The target is an SRPBCC family protein from Burkholderiales genera incertae sedis, possibly a single domain of it.

Target sequence: MTTADALPACRARRHDVTVVQEALLPGSPAEVFDYIAGEGVLPELLTGYGPLPAVTGTSGVSGPWSVPGSQRVVHTADGHTLHEQVLVYERPRRFAYRLWGFSHPLLRRLADGGGGDWVFSEAAGATHVRWAYTFSTGSRLKSWPLALMARWLWTGYMRTCLDNARRIRSAS

Starting minibinder sequence: DEEEEEEREVIAVVLLAILAVLAIEDAVDNNDSGDDVREARRLLELGERKLDKSPMPDDEKREMRKAFDRAERVLDRAERR

Here is the predicted structure of the unmutated complex.
């Protein structure tokens, strides 16, 4: 057998695609964290990009959104849904979650699931955010179109979110 | 404006590429009479033409052409079955 790097044999192959967006947002890490990880914030931030729909609301919250393990259903303007669960809530520095159960016609075919990971840090009187998003599929054929969706569509969706956040936080 | 139109053109190329691969998946999974193969090939050709005229940076165009070539090889194998 070769080294693990040369022969990382994966019997149940999973293909991950990760994209990252960064921004400076006004306010302290605690203020920016509380805003971004707020239970009701999604509709004002995720306003749509290309074929990716705006978020219109959430329902079915299983527990406080500040508690890892809490779940909800996210609703989008095209009538589709997905499930979300908090994985990490380390105020004011890290907020992470996973997504699954996409009913969206492209996402449901491209990805088995996804997740976001926010890291917040001080930056000269503001907050630097680093937002990583990972999608996965068990299909080798889908790994390329998944990467295209993530790199070209999902990054635009994320950029729109960050631009909205900056605008809203700057106006307050 | 001009930036929004260029962005829309890039999105269109990306969507065509995604749709082509999904049609290839249909062709592979269904082992059909060839309708899925013809649709996938039509989408690949349209995507390649749109890519050539798109405002994508040249290095990204090269990467997408490589991926289109890989997708076409998958489709060719599905057609031979």
């Amino acid at each position: 057998m070769t080294t693990a790097d040369a022969l990382p044999a994966c019997r149940a192959r999973r293909h991950d695609v990760t994209v990252v967006q960064e921004a400076l947002l006004p306010g302290s890490p605690a203020e920016v964290f509380d805003y971004i990880a707020g239970e009701g914030v999604l509709p004002e931030l995720l306003t749509g990009y290309g074929p990716l729909p705006a978020v219109t609301g959430t329902s079915g919250v299983s527990g406080p959104w500040s508690v890892p393990g809490s779940q909800r259903v996210v609703h989008t303007a095209d009538g589709h849904t997905l499930h979300e669960q908090v994985l990490v809530y380390e105020r004011p520095r890290r907020f992470a979650y996973r997504l699954w159960g996409f009913s969206h016609p492209l996402l449901r075919r491209l990805a088995d699931g996804g997740g976001g990971d926010w890291v917040f840090s001080e930056a000269a009187g503001a907050t630097h955010v680093r937002w990583a998003y990972t999608f996965s599929t068990g299909s080798r054929l889908k790994s390329w179109p998944l990467a295209l969706m993530a790199r070209w569509l999902w990054t635009g969706y994320m950029r729109t979110c960050l631009d909205n956040a900056r605008r809203i936080r700057s106006a307050s | 404006d001009e930036e929004e139109e260029e962005e829309r053109e890039v999105i269109a190329v990306v969507l065509l590429a995604i749709l082509a691969v999904l049609a290839i998946e249909d062709a592979v999974d269904n082992n059909d009479s060839g309708d899925d193969v013809r649709e996938a090939r039509r989408l690949l050709e349209l995507g390649e033409r749109k890519l050539d005229k798109s405002p994508m940076p040249d290095d990204e165009k090269r990467e997408m052409r490589k991926a289109f070539d890989r997708a076409e090889r998958v489709l060719d194998r599905a057609e031979r079955r």

All structures and binding outcomes described here are predicted by computation, and none comes from an assay.

The first mutant, V10Y/L22W/M64V/R70Y, alters the starting design, which serves as the current lead. Binder residues Val10, Leu22 and Met64 touch the target's Trp152, Arg109 and Leu148, respectively, while Arg70 has no lasting partner. The combination is computed to be unfavorable. The old partners remain, and Trp22 adds target Pro105 and Leu106 while Tyr70 finds target Trp144. Binder Ile18 loses target Pro145, but the contacts offer no clear explanation for the decline.

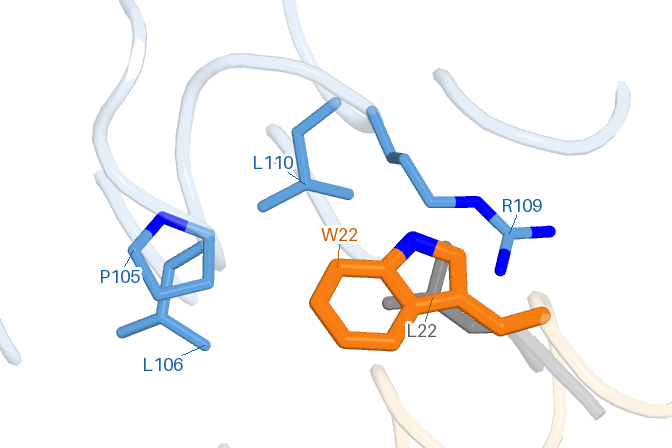
The L22W swap near Pro105, Leu106, Arg109 and Leu110, with the old side chain gray, the new one orange and target residues blue. Here and below, any dashes link polar atoms that lie close in one sampled model; a bond that most other predictions lack is treated as absent in the text.

V10Y/R70I replaces the valine lying against target Trp152 and the unengaged arginine in the binder's third helix. By the score it is greatly inferior. Tyr10 fails to hold Trp152, as does binder Met56, and Ile70 only grazes target Trp144. The tyrosine may be awkwardly large here, although its effect is not isolated.

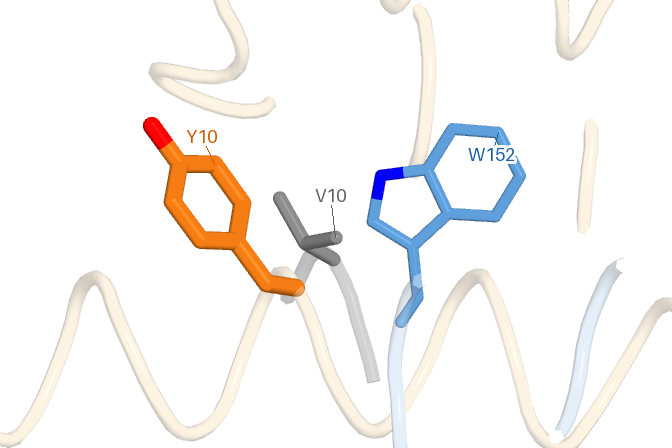
The V10Y swap beside target Trp152.

In V14M/E25P/F68R/R70M, the binder gives up Val14, which sits among target Leu148, Trp152 and Leu153; Glu25, salt-bridged to target Arg109 and Lys142; Phe68, which meets target Trp144; and the free Arg70. The result is computed to be strongly unfavorable. No reliable binding arrangement emerges, so new contacts cannot be read. Possible causes include a proline disrupting the first helix, a charge replacing an aromatic ring, and crowding at position 14.

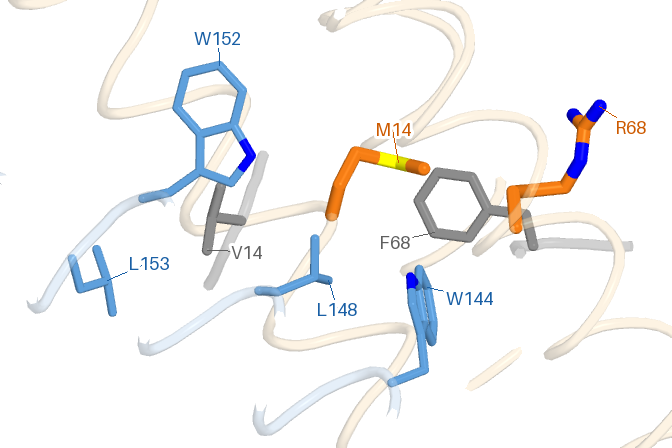
V14M and F68R, overlaid on the earlier design's pose, with target Trp144, Leu148, Trp152 and Leu153.

I11L/A17T changes the binder's first helix, where Ile11 touches target Tyr49 and Leu153, and Ala17 touches target Trp144. This mutant is inferior by the score. Leu11 keeps only Tyr49, and Thr17 meets target Leu148 instead of the tryptophan. Leucine's different branching may fit less well, or threonine's hydroxyl may suit the nonpolar surroundings poorly.

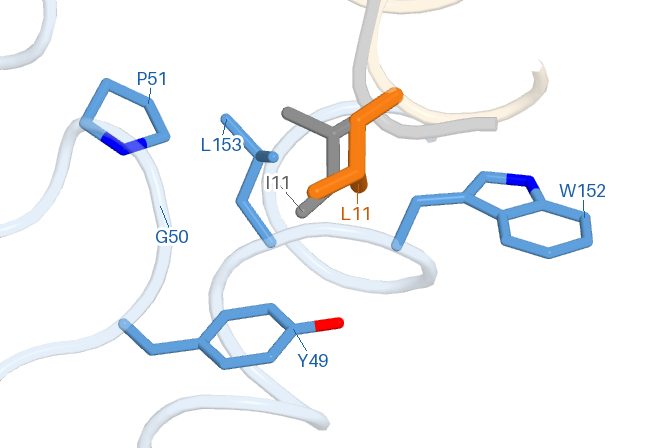
The I11L swap with target Tyr49, Gly50, Pro51, Trp152 and Leu153.

L22W/I24V exchanges binder Leu22, which rests against target Arg109 and hydrogen-bonds to it through the backbone, and Ile24, which brushes target Leu141. The pair is computed to be unfavorable. Trp22 spreads over target Leu106, Arg109 and Leu110, but the hydrogen bond disappears, Val24 has no partner, and binder Ile18 loses target Leu110 and Pro145. Both Trp22 mutants lose the Ile18 contact with Pro145, suggesting that the large ring disturbs neighboring packing.

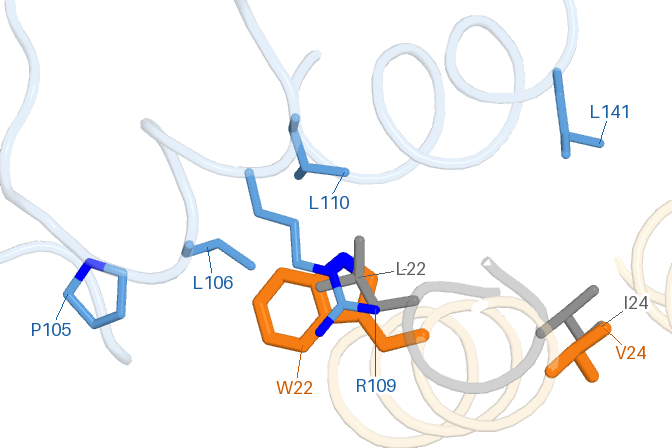
L22W and I24V near target Pro105, Leu106, Arg109, Leu110 and Leu141.

E7F/I11V acts on binder Glu7, which touches and hydrogen-bonds to target Tyr49, and on Ile11, which lies against Tyr49 and Leu153. It is far superior by the score and becomes the current lead. Phe7 covers target Tyr49, Gly50 and Leu153, while Val11 settles against target Pro51. Further along the helix, binder Ile18 and Leu19 gain target Leu106. An aromatic ring probably suits this largely nonpolar patch better than a carboxylate, and the smaller valine may make room for it, but the swaps are not tested separately.

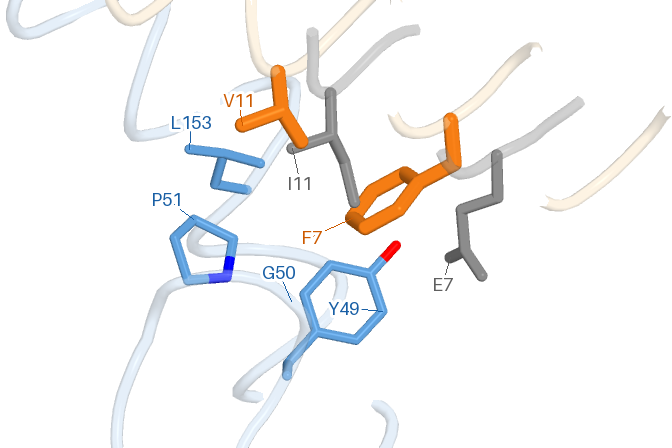
E7F and I11V with target Tyr49, Gly50, Pro51 and Leu153.

On this new background, L51V/M64F replaces binder Leu51, a second-helix residue away from the interface, and Met64, which touches target Leu148. The change is computed to be unfavorable. Phe64 keeps Leu148 without adding a partner, and binder Leu19 loses target Leu106. Val51 remains off the interface, so any cost from it might reflect valine's weaker preference for helices.

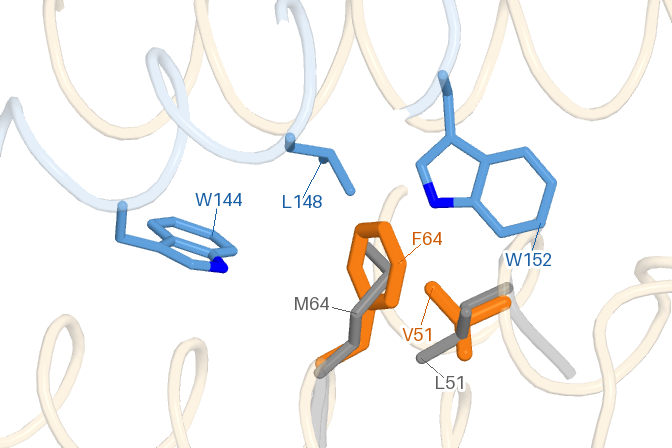
M64F and L51V, shown with target Trp144, Leu148 and Trp152.

L22I/M56H/P57R/A71Q involves binder Leu22, against target Leu106 and Arg109; the loop residues Met56 and Pro57, both against target Trp152; and Ala71, just within reach of target Leu141. The score places it as markedly inferior. His56 keeps Trp152 and Gln71 meets Leu141, but Arg57 makes no stable contact. Ile22 loses Leu106 and the backbone hydrogen bond to Arg109, and the salt bridge from binder Glu60 to target Arg151 breaks. These scattered losses plausibly add up.

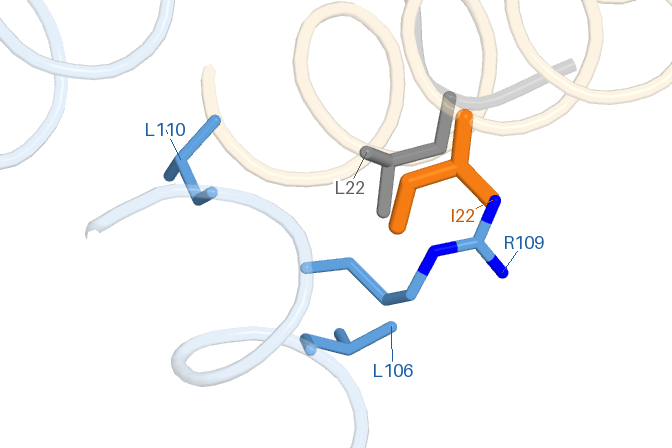
The L22I swap beside target Leu106, Arg109 and Leu110.

V21A/A67V shrinks binder Val21, which contacts target Leu141, Lys142, Trp144 and Pro145, and enlarges Ala67, which contacts Trp144. The computed effect is strongly unfavorable. Ala21 retains only Trp144 and Pro145, while Val67 adds target Leu148. Binder Phe7, Val10 and Val14 lose target Leu153, Trp152 and Leu148, respectively, suggesting that in this background the pair unsettles the first helix well beyond the swapped sites.

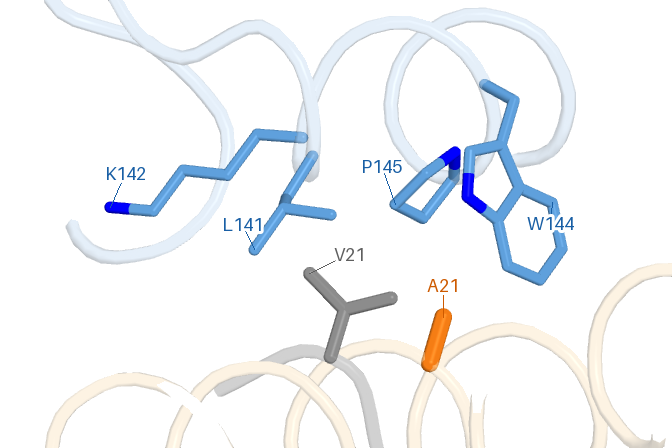
The V21A swap among target Leu141, Lys142, Trp144 and Pro145.

K50V/E60D/M64F/A71I changes the binder's noncontacting Lys50 and several third-helix residues. Glu60 pairs with target Arg151 and touches Trp152, Met64 touches target Leu148, and Ala71 skims target Leu141. The mutant is computed to be favorable and takes over as the current lead. Val50 stays off the interface, Phe64 spans Leu148 and Trp152, and Ile71 rests on Leu141. Asp60 keeps Trp152, while binder Glu63 takes over the Arg151 salt bridge and hydrogen-bonds to Trp152. The third helix appears to seat more fully. Since M64F also occurs in an inferior mutant, it cannot simply be given the credit.

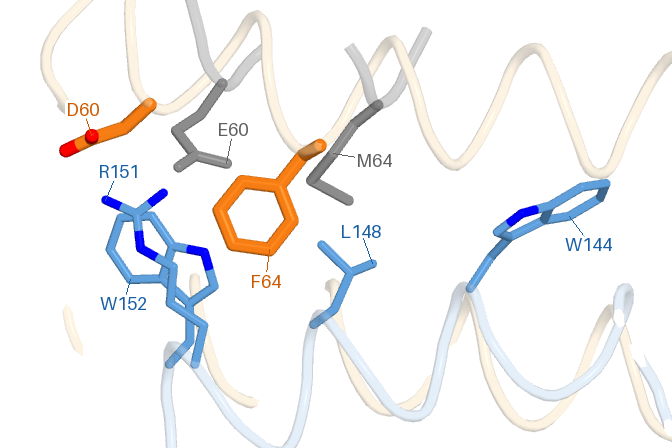
E60D and M64F with target Trp144, Leu148, Arg151 and Trp152.

V11I/L22G/D60A/I71L replaces binder residues that touch target Pro51, Arg109, Trp152 and Leu141, in that order. It is much inferior by the score. Ile11, Ala60 and Leu71 keep those partners, and Leu71 adds target Trp144, but Gly22 loses contact altogether. Binder Glu25 loses its salt bridge to Arg109, and Val14 loses target Leu148 and Leu153. Glycine is a likely contributor because it removes a packing side chain and tends to loosen helices.

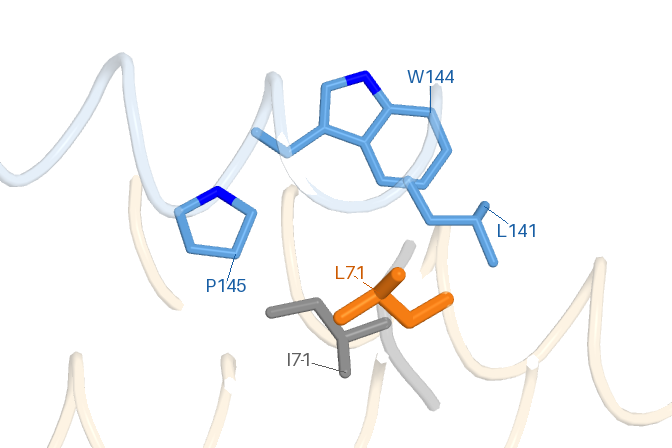
The I71L swap near target Leu141, Trp144 and Pro145.

V21A/K53E/D58P/R70K alters binder Val21, now against target Leu141, Lys142 and Pro145; Arg70, now against target Trp144; and the noncontacting Lys53 and Asp58. The score is essentially unchanged, and the current lead stays. Ala21 keeps only Leu141, Lys70 preserves the Trp144 contact, and Glu53 and Pro58 remain off the interface. Binder Ile18 picks up Pro145, perhaps compensating for the smaller residue at position 21.

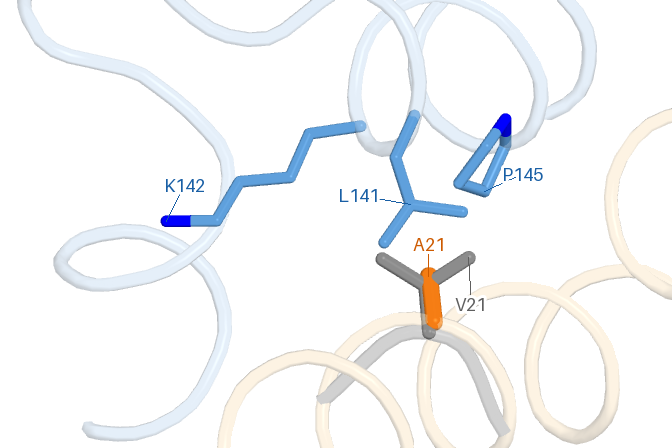
The V21A swap with target Leu141, Lys142 and Pro145.

F7R/F64N puts polar residues in place of binder Phe7, which covers target Tyr49, Gly50, Pro51 and Leu153, and Phe64, which spans target Leu148 and Trp152. These swaps are computed to be unfavorable. Arg7 holds only Tyr49, Asn64 trades its packing for a hydrogen bond to target Trp144, and binder Glu63 loses its bonds to target Arg151 and Trp152. The new hydrogen bond probably cannot repay the lost burial of nonpolar surface.

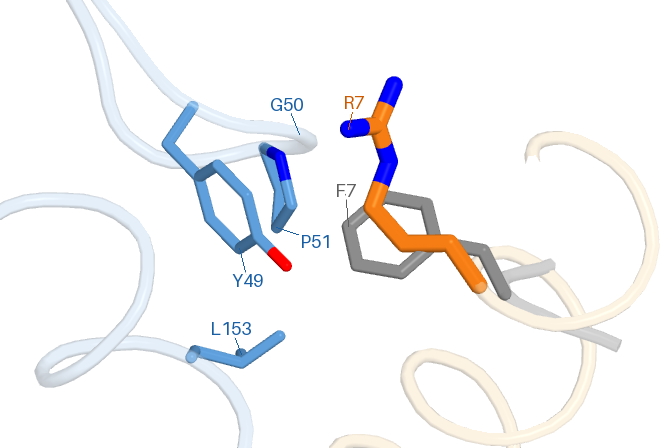
The F7R swap with target Tyr49, Gly50, Pro51 and Leu153.

V10I/R70K exchanges binder Val10, on target Trp152, and Arg70, on target Trp144. The pair is computed to be neutral and is not carried forward. Both contacts persist, as might be expected when one swap preserves a branched hydrocarbon and the other a long, positively charged chain that can lie along a ring.

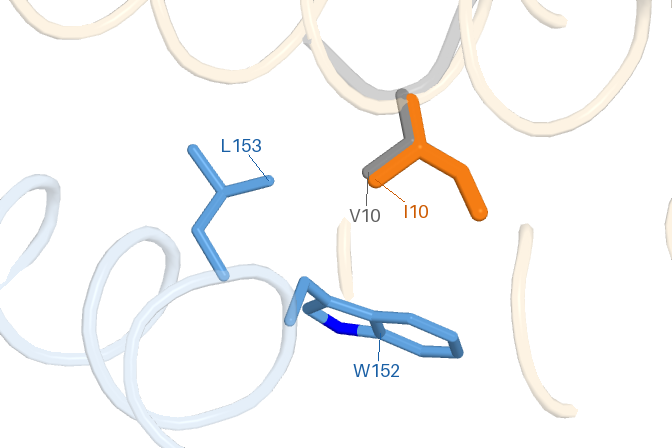
The V10I swap near target Trp152 and Leu153.

In V11L/V14M/E63R/F64Y, the outgoing binder residues are Val11, on target Pro51; Val14, among target Leu148, Met149 and Leu153; Glu63, bonded to target Arg151 and Trp152; and Phe64, on Leu148 and Trp152. The mutant is severely inferior by the score. Its placement on the target is too uncertain to assign contacts. Arg63 would be expected to repel Arg151, and Met14 again accompanies an unresolved complex, though neither is isolated as the cause.

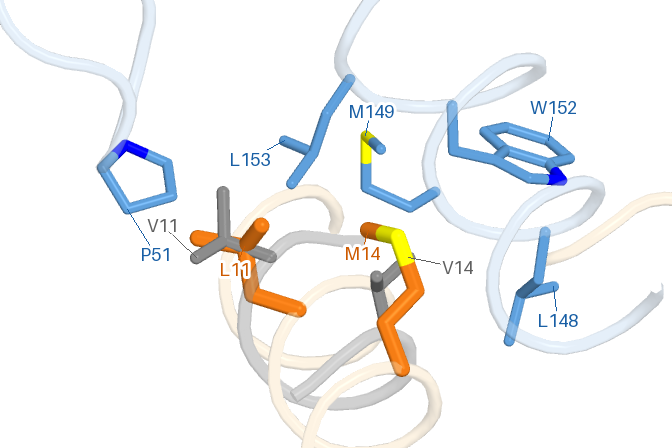
V14M and V11L with target Pro51, Leu148, Met149, Trp152 and Leu153.

E25W/I71W introduces tryptophans at binder Glu25, salt-bridged to target Arg109 and Lys142, and Ile71, which touches target Leu141. This is computed to be highly unfavorable. The salt bridges vanish as Trp25 lies against target Ser139, Leu141 and Lys142, and Trp71 turns to target Trp144. The binder shifts, with Phe7 losing target Leu153 and Val14 losing target Leu148 and Met149. The added bulk probably pushes it out of register.

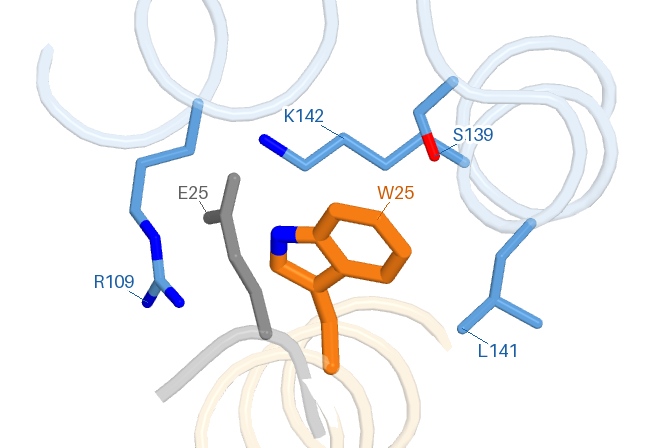
The E25W swap with target Arg109, Ser139, Leu141 and Lys142.

V10I/V14I/E25S/R70K changes binder Val10, on target Trp152; Val14, among target Leu148, Met149 and Leu153; Glu25, paired with target Arg109 and Lys142; and Arg70, on target Trp144. By the score it is level with the current lead, which is retained. Ile10 and Lys70 keep their partners, and Ile14 adds Trp152. Ser25 forms no salt bridges, and binder Leu22 loses its hydrogen bond to Arg109. Either these polar links matter little or the extra packing offsets their loss.

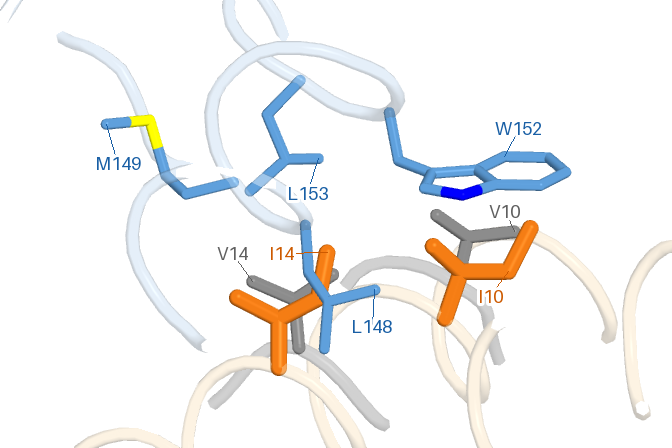
V14I and V10I with target Leu148, Met149, Trp152 and Leu153.

V21A/A67V returns on the present background, where binder Val21 touches target Leu141, Lys142 and Pro145, and Ala67 touches target Leu148. It is computed to make no appreciable difference and is not adopted. Ala21 keeps only Leu141, Val67 adds target Trp144, and the remaining contacts hold. The same pair was strongly unfavorable earlier, so the remodeled third helix may now steady the interface enough to absorb it.

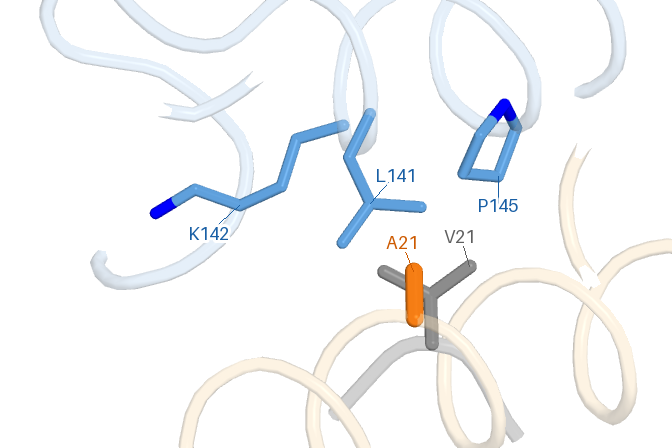
The V21A swap beside target Leu141, Lys142 and Pro145.

The best design overall therefore carries E7F/I11V/K50V/E60D/M64F/A71I. It is far superior to the starting design by the score, and its interface is predicted with confidence.

Final sequence: DEEEEEFREVVAVVLLAILAVLAIEDAVDNNDSGDDVREARRLLELGERVLDKSPMPDDDKREFRKAFDRIERVLDRAERR

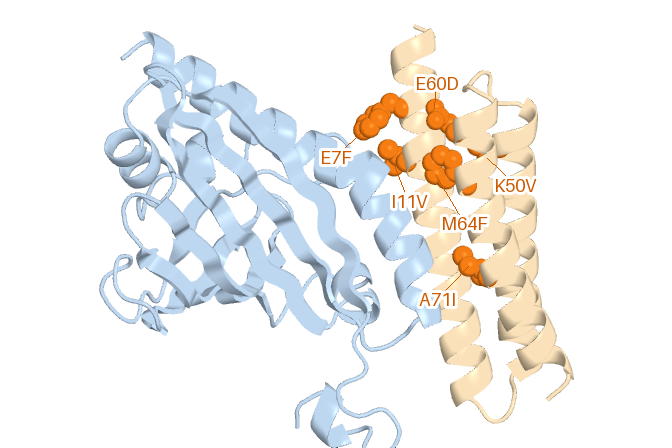
The whole final complex, with the target pale blue, the binder pale orange and side chains that differ from the start as orange spheres.

For this target, the predictions favor a mostly nonpolar face formed by the binder's first and third helices. On the first, they favor phenylalanine at position 7 against the target's Tyr49 to Pro51 loop and Leu153, paired with valine at 11. Valine or isoleucine suits positions 10 and 14, facing the target helix from Leu148 to Leu153. Binder Ile18, Leu19 and Leu22 cover target Leu106, Arg109 and Leu110, and every mutant replacing Leu22 is inferior. Position 21 accepts valine or, depending on background, alanine.

On the third helix, the favored combination includes Asp60 and Phe64 at target Trp152, with Phe64 also reaching Leu148, arginine or lysine at 70 along Trp144, and Ile71 on Leu141. Acidic binder residues complement the target's positive rim, with Glu63 at Arg151 and Glu25 and Asp26 at Arg109, although serine at 25 is tolerated alongside other swaps.

The predictions argue against tyrosine at 10, methionine at 14, tryptophan at 22, 25 or 71, glycine or proline within the first helix, polar replacements for the phenylalanines at 7 and 64, and a positive charge facing target Arg151. Because these swaps all occur in combinations, the evidence is firmer for the overall pattern than for any single position.